# Editing a minibinder against an extradiol dioxygenase

An aspartate sits on a strand of the target, an extradiol dioxygenase from the Terrabacteria group, offering a binder both a charged side chain and a backbone to hydrogen-bond with. An arginine and a tyrosine lie nearby, with a stretch of leucines and prolines beyond.

Target sequence: MTNQNAGSPTNKEDRLDTPGIPPMQLHHIGFKTAQFLEMREFYRAFLGVHPTLEVESMVGFYTFDLAHHRLVLFHDPTCTNQVPTGPGMHHVAFNYTLDDLMRAYQRLKHKGLLPDMVMNHGPNTSFYYRDPDNNALELQVDNYGPDLRKGLEAMRALQTHSNPLEALGVLVNPETFLKAWQEGATLTELHERSYAGEFVEGAPSLPIGRAAEEPTGDTSASKGE

Starting binder, 86 residues: GKLFDNAEEFKKVRAKLADIFPSIADIQLPAFYELYTSNKETALDIMEQVLEYMLRLLPLRYNPEEAKEKRKVLEEFLEEVRERKK

Backbone model:
């Protein structure tokens, strides 16, 4: 039975204003590339994907779980490298447990692949990478664990920021972060220590992360490098 | 130095930094540019911090030969930021 009190559907602007039906999830991503083999080997190393279907070097479908694919690579030898300042998709993010993120970082570092920014955004900690086509990729962990409600609350709390850079969070040196994890720091401890500025030691604090450094700068481990 | 006085200078700085740290250029610099138009003093303080972070990460990300010229670029920007804070 249709709801007649919703009014006539003849007003097209009113139909466009209604909320859509949400999907269950983001399912997969597709890349077009002139560097099919390079991209394939990159994503095998980066995400541990394996093929579910390859049609020669024309198109490949890859997964890291039970989905029929999470990644598709379309070979187009005529396309050019992504221009960093062009409009388009900004990045893709992949979720990890803390332990698997740390193992992935170490493995990728050993292969010569390093992030070009690491940041604790508040709800999550993100390691940003670039693929051979210069697509931005994010490996991330939810700082509040699998309870998405706590991360959502942390995200909403960022609305009361003092400036846009504060809302982005705090920079993190991945090496000191890794060392703390190797010494047994928990996800919660790493998150709190990020905002205390511990993982940018020797760099000036970001406005939201390092106010305490000055009062204890001569006696603290932060001088210890 | 012109750094972020207008959109053209912002594009030039962003392009140079994207060659060294593309994710910082893509994420931090747009937010910095927005802040610079409303609170220049705070924006310059933060940019100094971000440049020092880049200098700290440079030897992690690049071998010494690659880092040599990139370090000069970052140090020039850092000097410019410090001059504008005076």
């Amino acid at each position: 039975m249709t709801n007649q009190n919703a009014g006539s559907p003849t007003n097209k602007e009113d139909r466009l204003d209604t909320p859509g039906i949400p999907p269950m999830q983001l399912h997969h991503i597709g890349f077009k590339t002139a560097q099919f083999l390079e991209m394939r080997e990159f994503y095998r190393a980066f995400l541990g994907v394996h093929p579910t279907l390859e049609v020669e070097s024309m198109v490949g479908f890859y997964t890291f779980d039970l989905a029929h694919h999470r990644l598709v690579l379309f070979h187009d030898p005529t396309c050019t490298n992504q221009v960093p300042t062009g409009p388009g998709m900004h990045h893709v993010a992949f979720n990890y447990t803390l332990d698997d993120l740390m193992r992935a970082y170490q493995r990728l570092k050993h292969k010569g692949l390093l992030p070009d920014m690491v940041m604790n955004h508040g709800p999550n900690t993100s390691f940003y990478y670039r693929d051979p086509d210069n697509n931005a990729l994010e490996l991330q962990v939810d700082n509040y664990g699998p309870d998405l409600r706590k991360g959502l609350e942390a995200m909403r709390a960022l609305q009361t920021h003092s400036n846009p850079l504060e809302a982005l969070g705090v920079l993190v040196n991945p090496e000191t972060f890794l060392k703390a994890w190797q010494e047994g720091a928990t996800l919660t401890e790493l998150h709190e220590r990020s905002y205390a500025g511990e993982f940018v030691e020797g760099a000036p604090s970001l406005p939201i992360g390092r106010a305490a450094e000055e009062p204890t700068g001569d006696t603290s481990a932060s001088k210890g490098e | 130095g012109k750094l972020f006085d207008n959109a053209e200078e912002f594009k030039k700085v962003r392009a140079k930094l994207a060659d060294i740290f593309p994710s910082i250029a893509d994420i931090q610099l747009p937010a910095f540019y927005e802040l610079y138009t409303s609170n220049k003093e705070t924006a310059l303080d933060i940019m100094e911090q971000v440049l020092e972070y880049m200098l700290r990460l440079l030897p992690l990300r690049y071998n010494p030969e690659e880092a040599k010229e990139k370090r000069k670029v970052l140090e020039e920007f850092l000097e410019e930021v410090r001059e504008r804070k005076k």

The aspartate is target D116, and the binder meets this surface mainly with its second and third helices. All structures and effects on binding here are a prediction model's informed guesses, not measurements. Each mutant is made from the parent, the best design so far. Edits always belong to the binder, and target residues are marked as such.

## S23E and Q49H

S23, on helix 2, hydrogen-bonds to target D116 and rests against target Y128. Q49, on helix 3, touches target P204. The predicted verdict on binding: much worse.

The mutant cannot be placed reliably on the target. A glutamate beside an aspartate plausibly brings crowding and repulsion, though Q49H may contribute.

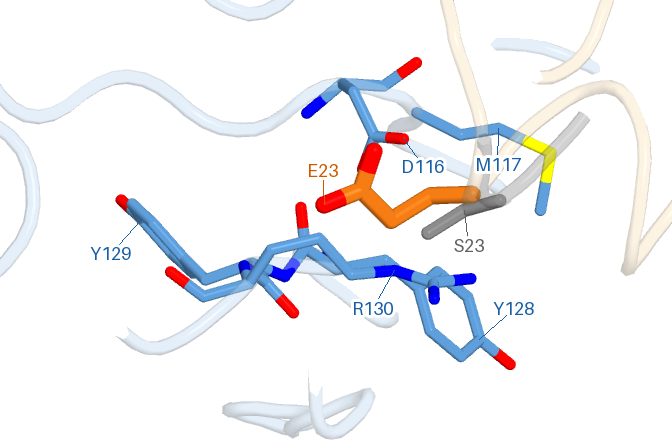
S23E overlaid on the parent's pose near target D116, Y128 and R130, with the old side chain gray, the new one orange and target residues blue. These views use one predicted model apiece and draw its polar contacts as dashes; the text counts only contacts that most of the models share.

## I46V and E52I

On helix 3, I46 lies against target L165, while E52 grazes target P204. This mutant's predicted engagement remains about steady, so the parent stays.

V46 still reaches target L165, which may be why shortening it costs little. I52 makes no lasting contact, and binder R56 gains a salt bridge to target E201.

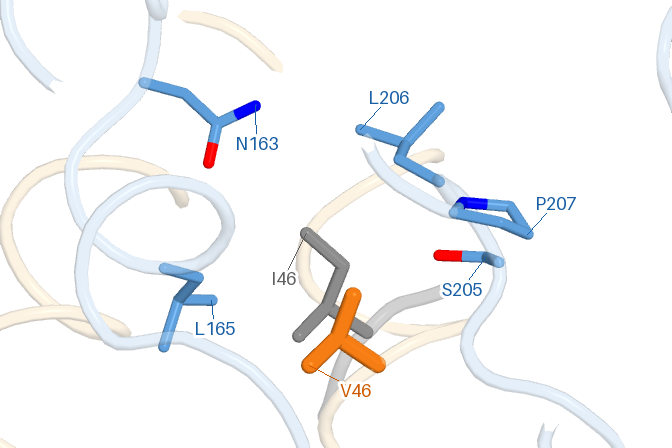
I46V beside target N163 and L165.

## Q49L and Y53M

Q49 touches target P204. Y53, a turn along helix 3, lies against target L171 and V172 and hydrogen-bonds to the backbone of target V118 and V172. Against the parent, predicted binding is far weaker.

No dependable pose emerges. Methionine lacks tyrosine's ring and hydroxyl, a likely cause, although Q49L cannot be cleared.

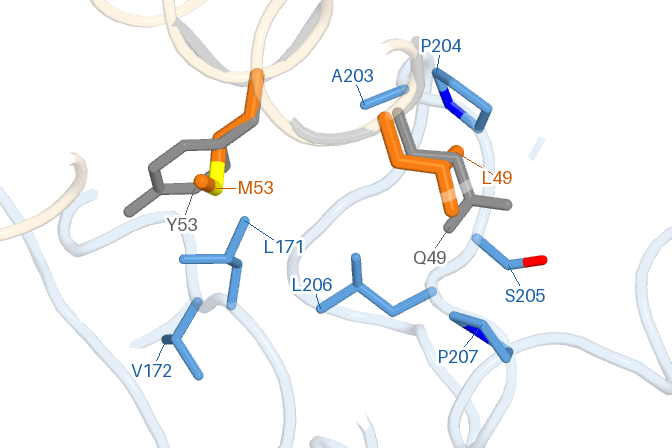
Y53M and Q49L overlaid on the parent's pose near target L171, V172 and P204.

## A31P and V50I

A31, on helix 2, nestles against target P164 and L165, and V50, on helix 3, brushes target L171. The computed verdict: little change, and neither edit is kept.

Both new residues reproduce the old contacts. Proline often disrupts a helix, but this position appears to accommodate it.

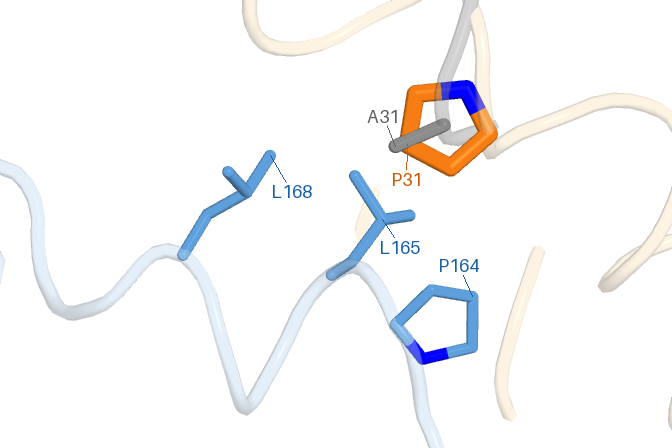
A31P beside target P164, L165 and L168.

## L35G and E52Y

L35, on helix 2, covers target N163, P164 and L165, while E52 only skims target P204. Engagement is predicted to fade sharply.

The binder's placement becomes uncertain. Glycine removes a hydrophobic side chain and loosens helices, making L35G the likelier cause.

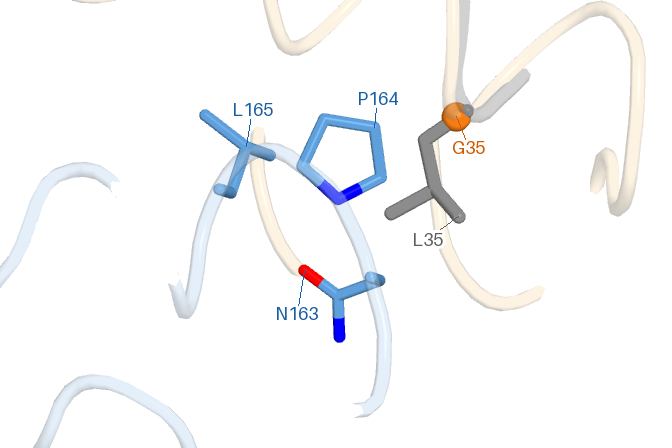
L35G overlaid on the parent's pose near target N163, P164 and L165.

## E34H and R56K

E34, on helix 2, leans on target P164. R56, on helix 3, lightly meets target E201, G202 and A203. Modelled binding is roughly equivalent to that of the parent, which stays.

K56 hydrogen-bonds to the backbone of target E201, while H34 and binder A31 let go of target P164. These changes may cancel out, or each may matter little.

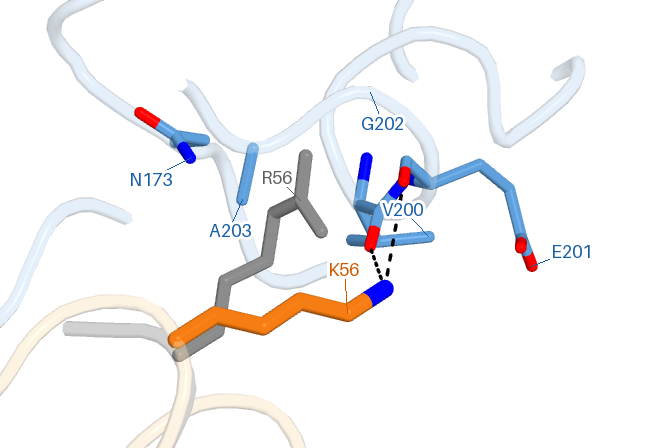
R56K beside target E201, G202 and A203.

## V50E and R56Y

V50 is just within reach of target L171, as R56 is of the loop around target E201. The verdict on predicted binding: greatly worsened.

There is no trustworthy pose to inspect. A charge beside a leucine may be costly to shield from water, or the bulky tyrosine may fit poorly.

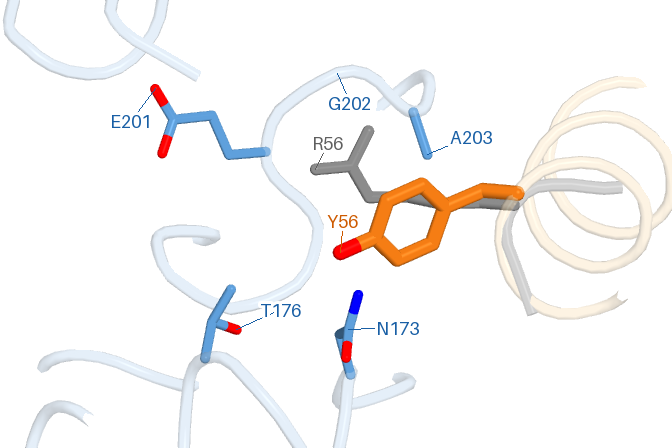
R56Y overlaid on the parent's pose near target N173, E201 and G202.

## F21R and L60A

F21, in the loop before helix 2, rests on target D116. L60, on helix 3, meets target P174 and E175. This mutant's computed engagement falls steeply.

R21 hydrogen-bonds to the backbone of target D116, but A60 only grazes target L114. The binder shifts, and its R61 loses a hydrogen bond to that leucine's backbone. A new polar contact apparently cannot make up for removing large hydrophobic side chains.

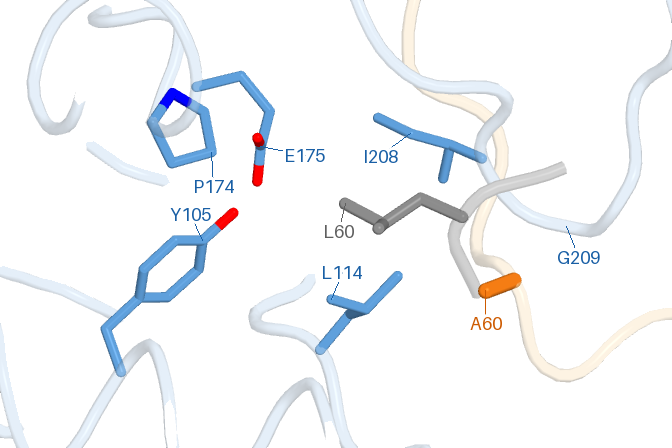
L60A beside target L114, P174 and E175.

## I46M and L57I

I46 touches target L165, and L57, further along helix 3, touches target N173 and P174. Compared with the parent, expected binding is about the same, so neither edit carries forward.

M46 keeps its contact, while I57 merely brushes target D116 and P174. Both positions seem tolerant of a different hydrophobic shape.

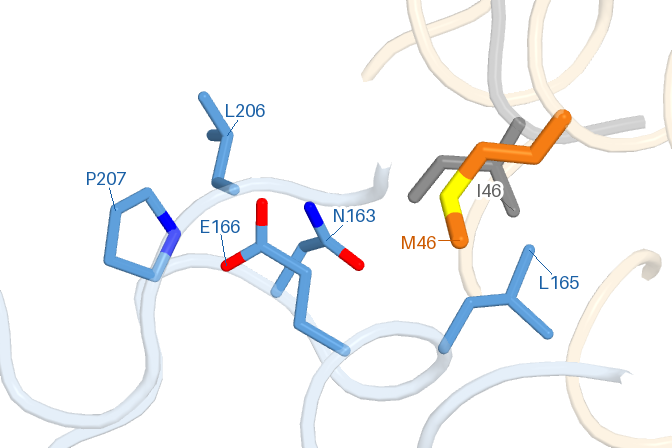
I46M beside target N163, L165 and E166.

## A31G and E48I

A31 sits against target P164 and L165, whereas E48, on helix 3, has no regular target partner. The modelled verdict on binding: worse.

Neither new residue holds a contact, the pose moves, and binder I27 parts from target L168. Glycine may make helix 2 too flexible, though replacing a presumably exposed glutamate with isoleucine could also hurt.

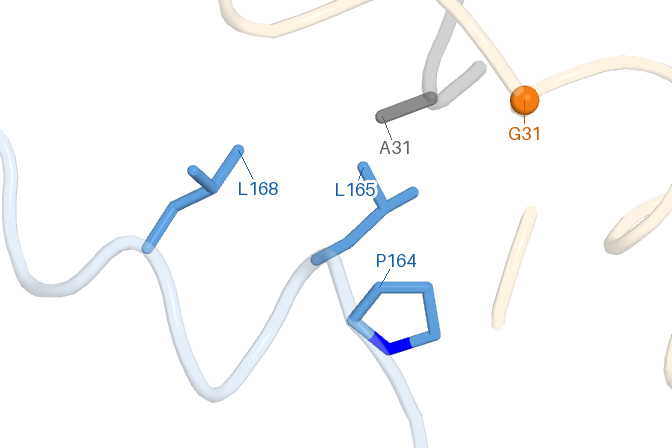
A31G beside target P164, L165 and L168.

## S23Y and E48F

S23 hydrogen-bonds to target D116, and E48 stays clear of the target. Engagement is expected to weaken greatly.

The model finds no convincing arrangement for the pair. Tyrosine keeps a hydroxyl but holds it much farther out, so it probably cannot fit where serine does. The share due to E48F is unknown.

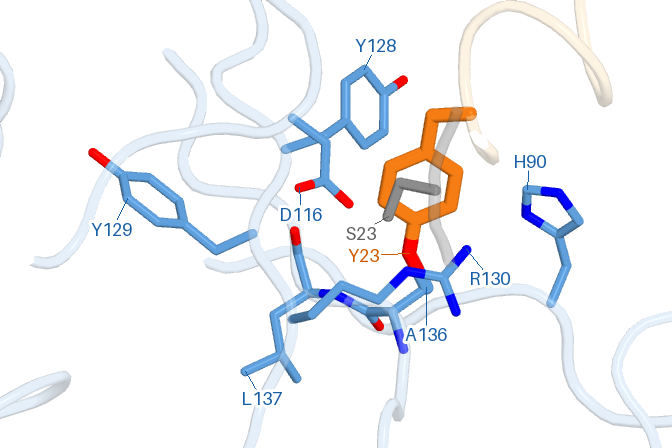
S23Y among target H90, D116, Y128 and R130.

## I46G and L57M

I46 contacts target L165, and L57 contacts target N173 and P174. Against the parent, predicted binding is stronger, and this mutant becomes the new parent.

G46 leaves the interface, while M57 stays on target P174. Binder T42 now meets target L165 and binder Q28 reaches target M119, although binder I27 and A31 give up some packing. Removing bulk may let the helices settle differently, or flexible methionine may fit better; neither edit is tested alone.

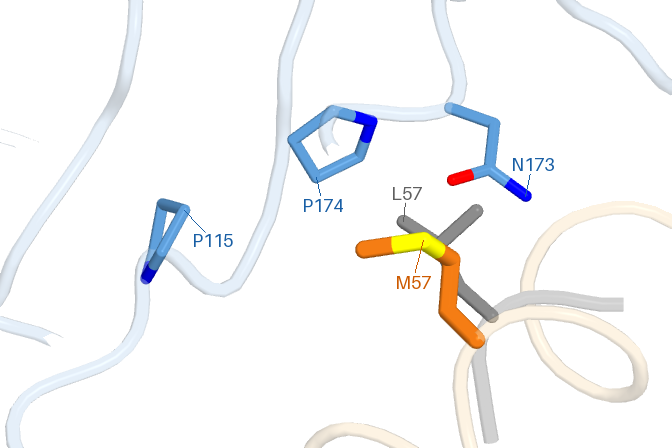
L57M beside target P115, N173 and P174.

## A31I and R61K

A31 now only skims target L165 and L168. R61, on helix 3, hydrogen-bonds to the backbone of target L114 and P115 and lies against target P115 and D116. The predicted verdict: about steady, leaving the parent in place.

I31 reaches target L168, while K61 still touches target D116 but lacks the hydrogen bonds. Added packing may offset their loss.

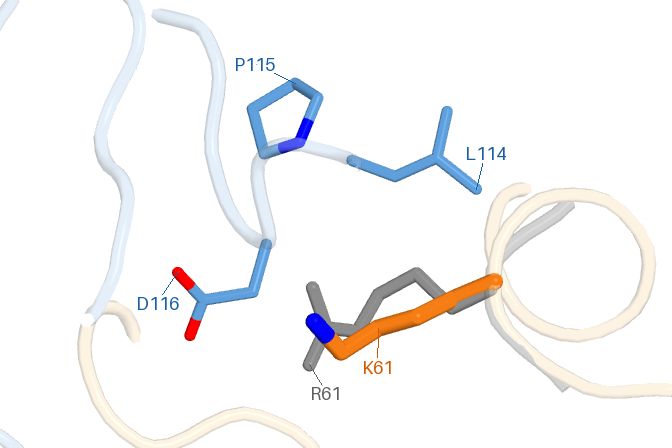
R61K beside target L114, P115 and D116.

## P22I and I24N

At the start of helix 2, P22 fits against target D116 and R130, its backbone hydrogen-bonding to the arginine. I24 touches target M117. The mutant's modelled engagement drops severely.

No reliable pose is found. Proline may help shape the helix's first turn, and polar asparagine is probably a poor partner for methionine.

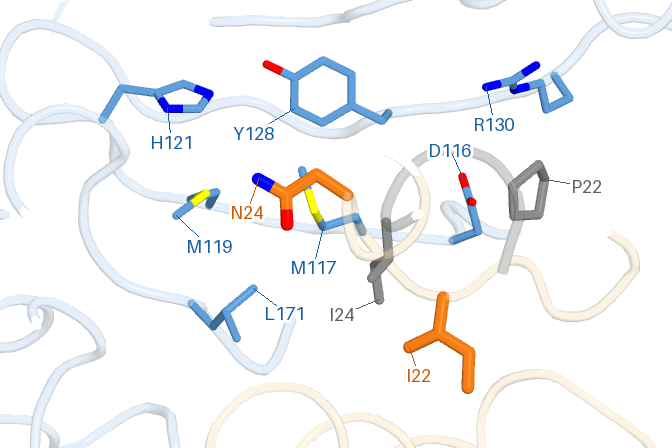
I24N and P22I overlaid on the parent's pose near target D116, M117 and R130.

## S23R and R56N

S23 bonds to target D116 beside target Y128, and R56 now rests on target E201. Relative to the parent, computed binding is far weaker.

R23 hydrogen-bonds to target H90 instead of D116, and N56 to the backbone of target E201. Target R130 loses its hydrogen bond to binder P22 and its salt bridge to binder D26. A long, positive side chain at position 23 plausibly disturbs this network, however attractive the nearby aspartate looks.

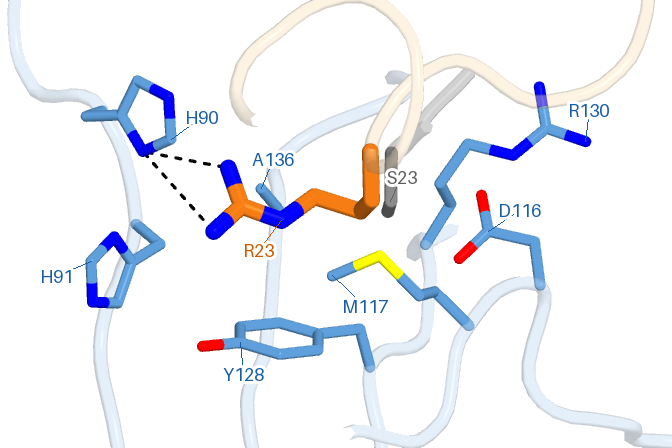
S23R among target H90, D116, Y128 and R130.

## P22R and S23I

P22 and S23 together engage target D116, Y128 and R130. The expected verdict on binding: much worse.

R22 finds the backbone of target N134, and I23 touches target D116 without hydrogen-bonding. The binder shifts, gaining a salt bridge from its R61 to target D116 but losing the one from its D26 to target R130. The new contacts seem poor substitutes for the original fit.

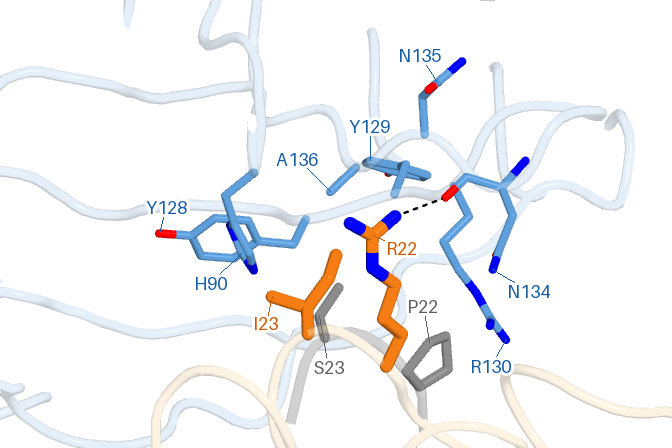
S23I and P22R among target Y128, R130, N134 and A136.

## E52N and R56N

E52 has no persistent contact in this parent, and R56 lies against target E201. Engagement is predicted to intensify, and both edits are kept.

N52 stays off the target and N56 only brushes target E201, but binder Y53 gains contact with target V200. Shorter neighbours may let the tyrosine settle, though the contacts offer little firm explanation. This result also points to S23R as the problem when it accompanies R56N.

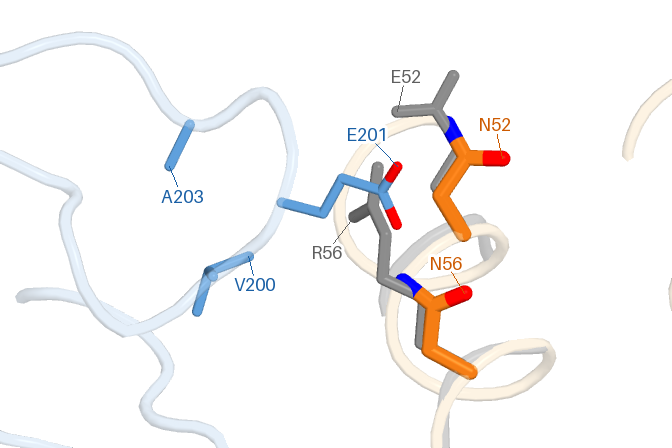
R56N and E52N beside target V200, E201 and A203.

## The design with I46G, E52N, R56N and L57M

The best design overall carries these four edits. Its interface is modelled with confidence, and it is predicted to bind far better than the starting binder.

Final sequence: GKLFDNAEEFKKVRAKLADIFPSIADIQLPAFYELYTSNKETALDGMEQVLNYMLNMLPLRYNPEEAKEKRKVLEEFLEEVRERKK

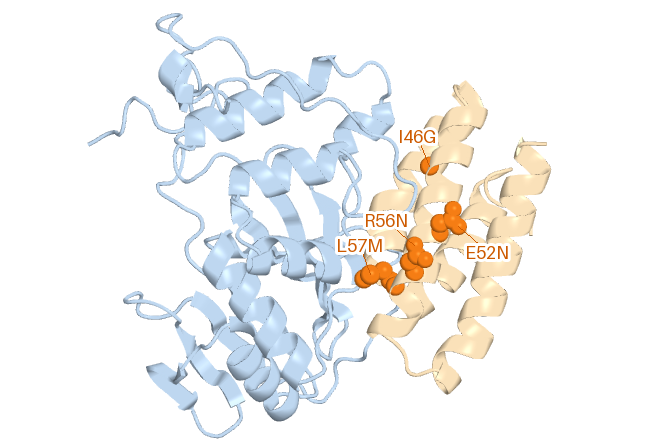
The whole final complex, with the target pale blue, the binder pale orange and side chains that differ from the start as orange spheres.

## What this target wants from a binder

The predictions favor a compact start to helix 2: P22 against target D116 and R130, a small hydrogen-bonding S23, and an acidic D26 paired with target R130. Every mutant with a larger residue at position 23 fares far worse, though each carries a second edit. Hydrophobic side chains surround this polar patch, with F21 on target D116, I24 and I27 on target M117, and F32 and L35 farther along on target L165.

On helix 3, they favor tyrosine at 53, which both packs and bonds to the target backbone, and sizeable hydrophobic residues at 57 and 60. R61 adds backbone bonds, although lysine is tolerated alongside A31I. The gains come in pairs, through glycine at 46 with methionine at 57, and through asparagines at 52 and 56.

With the caution that paired edits blur the blame, the predictions argue against bulk at 23, replacing P22 or Y53, polar residues at 24 or 50, trimming L60, and glycine at 31 or 35.